# Designing a nanobody against a DUF3127 protein

The target is a DUF3127 domain-containing protein from Pseudomonadota, possibly just one domain of it.

Target sequence: MAVLEGNVAFVNLDEHEVYQGQSTGKYSLVLSLESADADKLAEQGVKLREYEGTKQRKFASKYDVPLFDAEGMDFNGRLTRGSKVRIAYQEGQEHPVHGVSTYLNKVKVLELAEAADGGGDF

The binder is a 116-residue nanobody, numbered sequentially rather than by an antibody convention.

Starting sequence: QVQLVESGGGLVQPRGSLRLSCAASGFIFGDRVWSWYRQAPGKEREMVSTIDLWLGSINYSDSVKGRFTISRDNAKNTVYLHMNSLKPEDTAVYYCNAYTDDSNPWGQGTQVTVSS

Predicted structure:
């Protein structure tokens, strides 16, 4: 089990991610990563996508993902885009073309972003 | 459960063209990696082309670069392989694959035969 920090780009941890109106059967978290952390994943064989100069990776789980606050206690809020987190994750099997899979084990919320940003719905 | 059905194979003359289709039904996919593989008699199955929808990347084997193009029609849940400048060595059964970490369905294949 490895550890990584990043900022939340997309989050589906309360319910499974939905694609075209149907559940994928998985919870998911997409992190925006600083270059050093992105390089760490790339050295391990993990493929990353680029979005406006920022590298991102999805971490997914079939199982409920426990969330903790910065003090290590149960996190009772809703994790929001822009929040800074530390995750525990596992690497899966390496595929020659698709790279190494990444499974999400748990999330520590280091800095919670404001959920009430009115610009986020438009 | 995802089911894949390939179509569009057939007999074609050298330098001809074909379009293969791979239609998906069942469980809807988002982050799947779609691939075309082929297998000629007596040979190992080999990758032809991939499209990774999440990464936004497309790859081709060296033997088909510049001649084949993979594409997707989102509305039809279908992936295509556009094959141009066909050669006798392209003769094979072509298989569609839609990979994720916990699901790796394959189609039954479609025969492409390029006459010599």
């Amino acid at each position: 089990m490895a550890v990584l920090e990043g900022n939340v780009a997309f989050v589906n941890l309360d319910e499974h991610e939905v694609y075209q109106g149907q559940s994928t059967g998985k919870y998911s978290l997409v992190l925006s990563l600083e270059s050093a952390d992105a390089d760490k994943l790339a050295e391990q064989g993990v493929k990353l996508r680029e979005y406006e100069g920022t590298k991102q990776r999805k971490f997914a789980s079939k199982y409920d993902v426990p969330l903790f606050d910065a003090e290590g206690m149960d996190f009772n809020g809703r994790l929001t885009r822009g929040s800074k987190v530390r995750i525990a994750y596992q690497e899966g099997q390496e595929h020659p073309v698709h790279g190494v899979s990444t499974y999400l084990n748990k999330v520590k919320v280091l800095e919670l972003a404001e959920a009430a940003d009115g610009g986020g719905d438009f | 459960q995802v089911q894949l059905v390939e179509s569009g194979g057939g007999l074609v003359q050298p330098r001809g063209s074909l379009r293969l289709s791979c239609a998906a039904s069942g469980f809807i996919f988002g982050d799947r990696v779609w691939s075309w593989y082929r297998q000629a008699p007596g040979k190992e199955r080999e990758m032809v082309s991939t499209i990774d929808l999440w990464l936004g990347s497309i790859n081709y084997s060296d033997s088909v670069k510049g001649r084949f193009t993979i594409s997707r029609d989102n509305a039809k849940n279908t992936v295509y392989l556009h094959m141009n400048s066909l050669k006798p060595e392209d003769t094979a059964v072509y298989y569609c694959n839609a990979y994720t970490d916990d699901s790796n369905p394959w189609g039954q294949g479609t025969q492409v035969t390029v006459s010599s």

The target's site includes loops around Y19 and H95–H98, and strands carrying V30, R49, Q56–K58, G92, Q93, S101 and Y103. All structures and binding effects here are evaluated by computation, not measured. Each round applies substitutions to the incumbent, the best design so far.

## Round 1: F27Y, G30P, D52M, Y99F

Together, these substitutions appear beneficial to predicted binding. In CDR1, F27 only grazes target S23, whereas Y27 lies against target Y19 and Q22 and hydrogen-bonds to Q20. P30 meets target Y19 more fully than glycine, and binder F29 gains contact with Y19 and Q22.

In CDR2, M52 reaches target H98, where aspartate has no steady partner. In CDR3, F99 keeps target H95 but loses H98. Better nonpolar packing may explain the gain, though no substitution is isolated. All four carry forward.

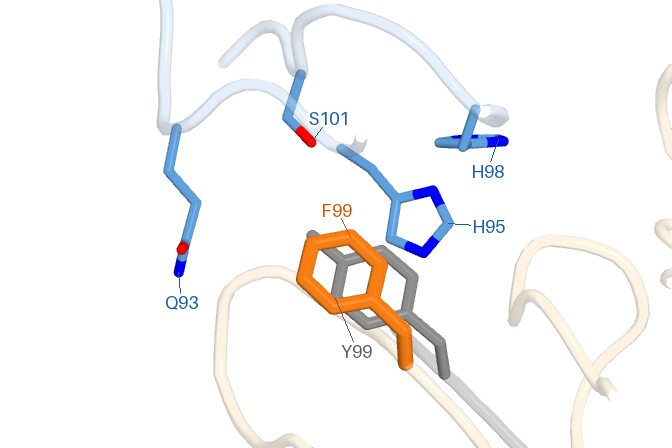
Y99F near target Q93, H95 and H98, with the old side chain gray, the new orange and target residues blue. Dashes in these pictures mark polar contacts in a single prediction; the discussion ignores those that don't recur across predictions.

## Round 2: F29L

Per the model, binding after F29L moves sharply downward. F29 lies along target Y19, Q22, S23 and T24, but the leucine variant cannot be placed reliably. Leucine is still hydrophobic, so the ring's shape probably matters. The incumbent stays.

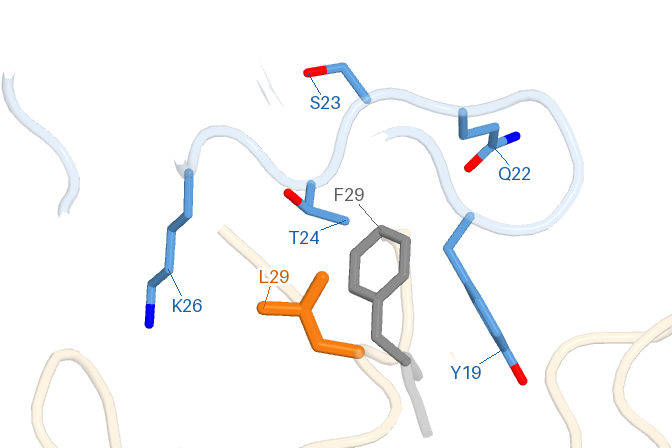
F29L beside target Y19, Q22, S23 and T24.

## Round 3: F29V, T50L, L55W, N59I

With these substitutions, the predicted interaction is badly undermined, and no dependable complex emerges. Besides removing the F29 ring, they alter T50 and N59, both near target V97, and enlarge L55, which rests on target K47, L48 and R49. Losing F29 might suffice, but the effects are inseparable.

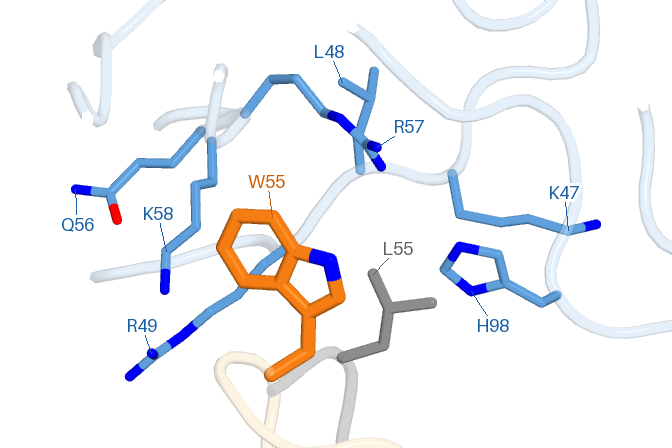
L55W beside target K47, L48 and R49.

## Round 4: Y27L, F29Y, L55M, D101E

This variant seems, in the model, to bind far less strongly than the incumbent, with its position unresolved. Binder D101 hydrogen-bonds to target Q93, S101 and Y103, a network that longer glutamate might not fit. Y27 loses its hydroxyl, F29 gains one and L55 becomes more flexible, so the cause remains open.

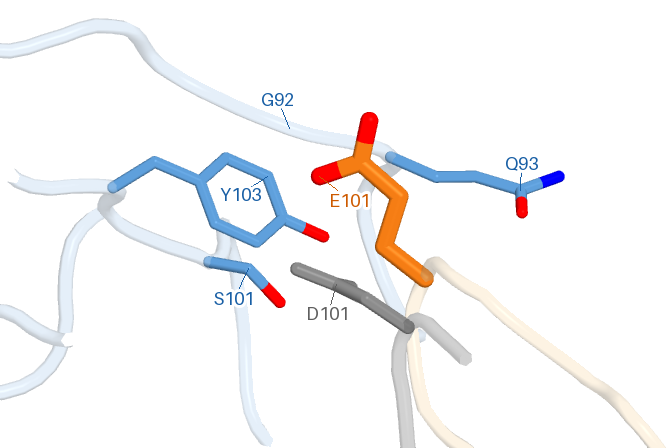
Binder D101E near target G92, Q93, S101 and Y103.

## Round 5: F29T, W54Y, F99T, D102W

The resulting nanobody is predicted to be a much looser binder, without a trustworthy pose. Several anchors change at once: F29, W54 against target V30, R49, R57 and K58, F99 against target H95, and D102's salt bridge to target K26. Smaller side chains and a lost charge could all contribute.

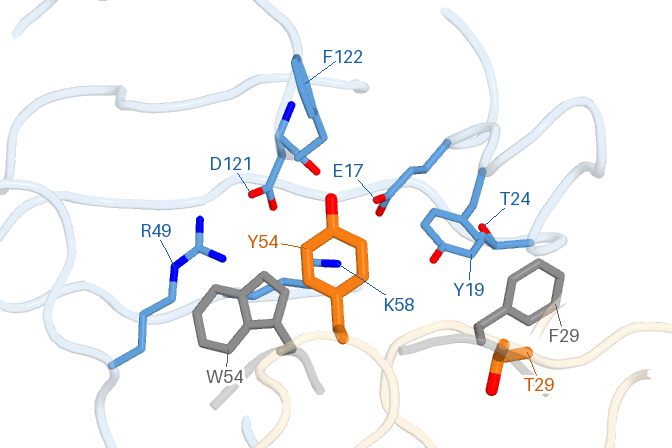
W54Y and F29T laid onto the incumbent's pose, near target Y19, T24, R49 and K58.

## Round 6: F29L, D101V

There is reason to expect that this pair makes binding much weaker. Its placement is again uncertain. Valine cannot supply D101's side-chain hydrogen bonds, but F29L alone already produces such a drop, so this says little about position 101.

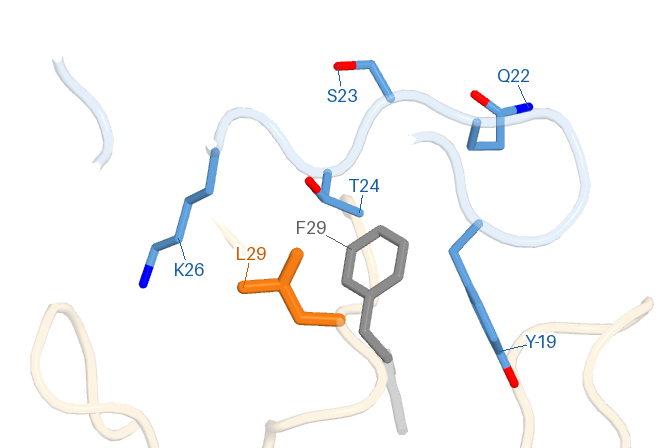
F29L against the target loop containing Y19, Q22 and T24.

## Round 7: Y27H, F29W, L55F, N59K

These substitutions appear highly detrimental to modelled binding, leaving no reliable contacts to inspect. Larger rings replace F29 and L55, a smaller one replaces Y27, and a positive charge arrives near target V97. Crowding is plausible but unproven.

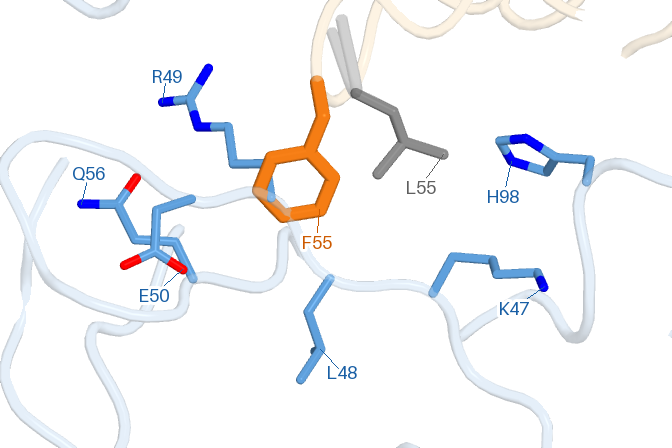
L55F laid onto the incumbent's pose, near target K47, L48 and R49.

## Round 8: T50G, L55W

Computed binding after this pair falls steeply, and the model finds no convincing arrangement. Glycine removes the side chain touching target V97, while tryptophan may be too bulky for target K47–R49. F29 is intact, so CDR2 appears sensitive too.

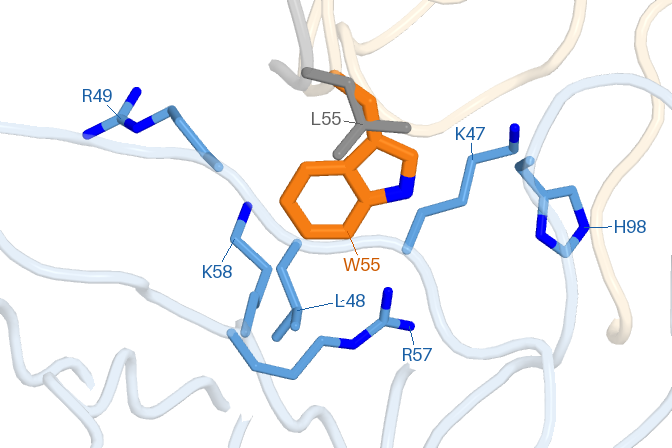
L55W near target K47, L48, R49 and H98.

## Round 9: P30W

Due to P30W, the predicted interaction is severely undermined. Proline rests on target Y19 and restricts the CDR1 backbone. The variant's pose is uncertain, but tryptophan may crowd Y19 or reshape the loop. The incumbent stands.

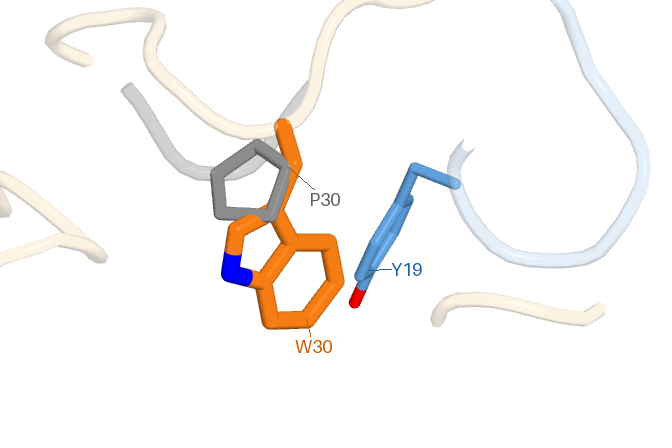
P30W laid onto the incumbent's pose beside target Y19.

## Round 10: Y27V, P30V, T50K, D102E

This variant is expected to bind far less strongly than the incumbent, and it cannot be positioned with confidence. It alters side chains on target Y19, puts lysine beside nonpolar target V97 and lengthens the acid paired with target K26. No single substitution can be blamed.

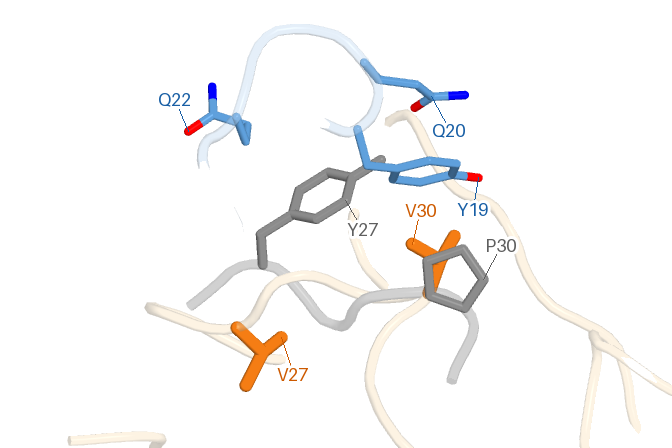
Y27V and P30V laid onto the incumbent's pose, near target Y19, Q20 and Q22.

## Round 11: F29W

F29W alone yields a much looser predicted binder, with no settled pose. Aromaticity is evidently not enough along target Y19 and Q22–T24. Since both smaller leucine and larger tryptophan fare badly, phenylalanine's particular fit probably matters.

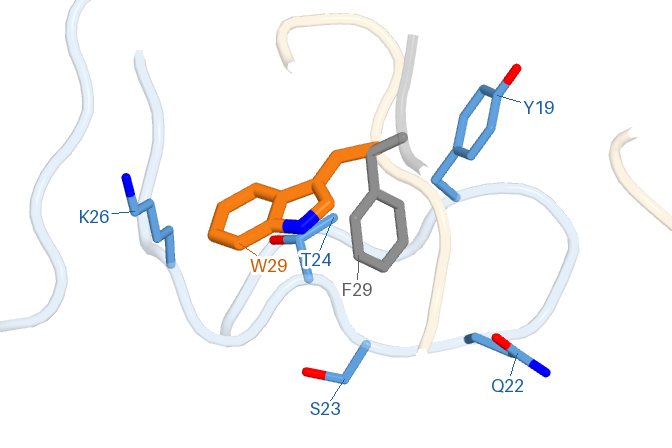
F29W beside target Y19, Q22, S23 and T24.

## Round 12: N59T

N59T is expected to make binding neither stronger nor weaker. Both side chains merely brush target V97, consistent with a peripheral position. The incumbent keeps asparagine.

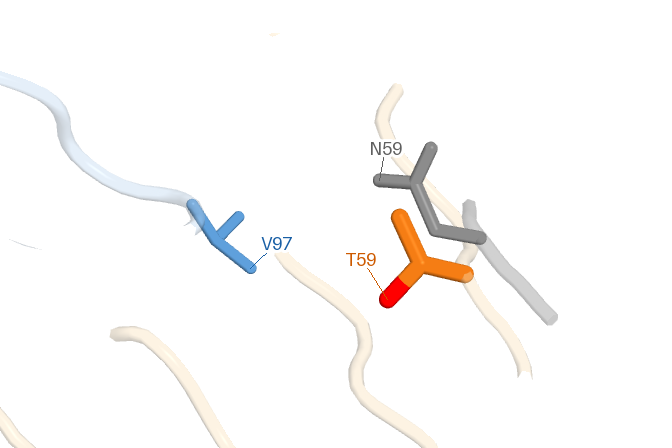
N59T next to target V97.

## Round 13: Y27V, V33A

This pair appears beneficial to predicted binding. V27 still meets target Y19 and Q22 but gives up the hydrogen bond to Q20, which thus seems dispensable. A33 retains valine's contacts with target H95 and H98.

Binder T50 gains target H95, while F29 loses Q22. Binder D31 and R32 also approach like charges, target E17 and K26 respectively. Smaller side chains may let the surfaces settle together, but these mixed contacts do not clearly explain the gain. Both substitutions carry forward.

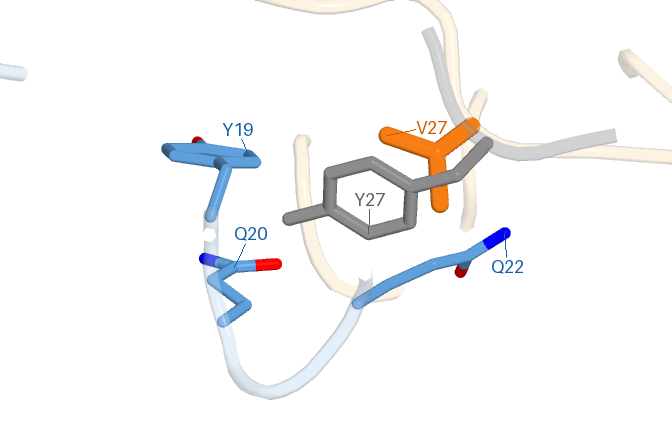
Y27V near target Y19, Q20 and Q22.

## Round 14: T100D

Per the model, binding after T100D moves sharply upward. T100 only skims target Q93, and D100 has no steady partner, so the benefit is probably indirect.

Neighboring binder D101 gains contact with target G92 and Q93, including a hydrogen bond to Q93's backbone, while losing a salt bridge to target K26. Binder F99 leaves target E94, and R32 no longer sits near K26's like charge. Aspartate may reposition CDR3 and ease that repulsion. This variant becomes the incumbent.

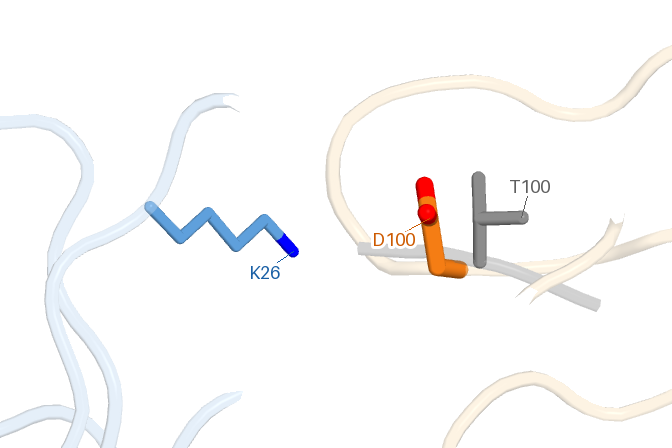
T100D shown with target K26.

## Round 15: I51V

With I51V, the predicted interaction is essentially undisturbed. Either residue makes only glancing contact with target H98, so removing a methyl group probably changes little. Isoleucine stays.

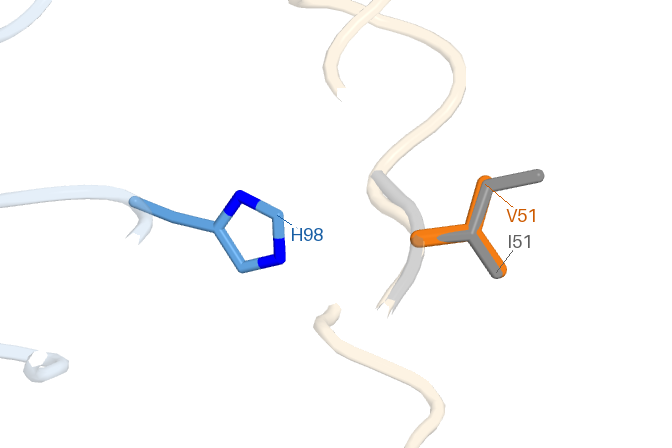
I51V near target H98.

## Round 16: T50Y

The T50Y variant is predicted to bind less strongly than the incumbent. Threonine fits against target H95, V97 and H98 and hydrogen-bonds to H98, while tyrosine keeps only V97.

Binder A33 shifts from target H95 to V97, L55 trades target H98 for R49, and N59 loses V97. Binder D31 gains a backbone hydrogen bond to H98, apparently too little compensation. The large ring probably displaces this loop, and T50 is retained.

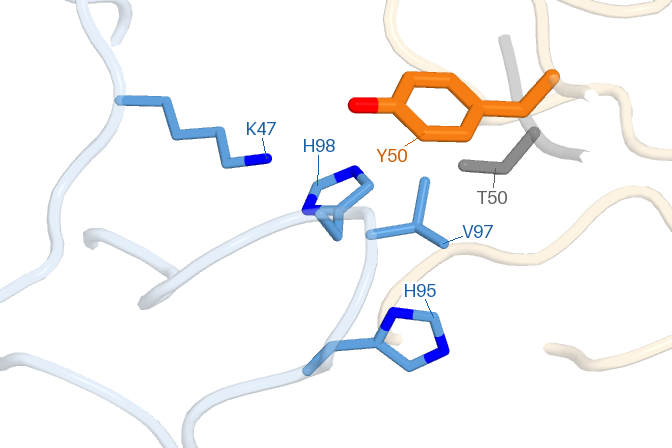
T50Y beside target H95, V97 and H98.

## What the target wants from a binder

The best design comes from round 14 and carries F27V, G30P, V33A, D52M, Y99F and T100D relative to the start. Its predicted binding is far better, with a confidently modelled interface.

Final sequence: QVQLVESGGGLVQPRGSLRLSCAASGVIFPDRAWSWYRQAPGKEREMVSTIMLWLGSINYSDSVKGRFTISRDNAKNTVYLHMNSLKPEDTAVYYCNAFDDDSNPWGQGTQVTVSS

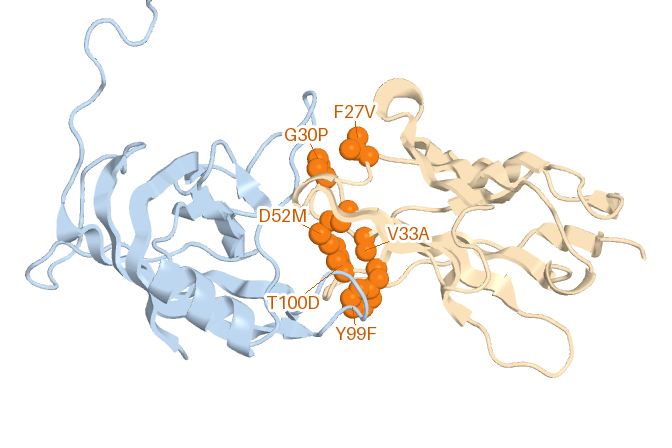
The final complex, with the target pale blue, the binder pale orange and side chains differing from the start as orange spheres.

The predictions favor binder V27, F29 and P30 around target Y19, with the clearest evidence for phenylalanine at 29. At target H95–H98, they favor compact A33 and small, polar T50, alongside nonpolar M52 and F99. Binder W54 and L55 provide hydrophobic contact with the target's K47–R49 and Q56–K58 region, although neither is tested alone.

Acidic binder residues complete the modelled interface. D31 pairs with target K58, D102 pairs with target K26 and K62, and D101 hydrogen-bonds to target Q93, S101 and Y103. Aspartate at 100 is strongly favored despite lacking steady contact.

The predictions argue against leucine or tryptophan at binder position 29 and against bulky rings at 30 and 50, while positions 51 and 59 tolerate the conservative substitutions tried.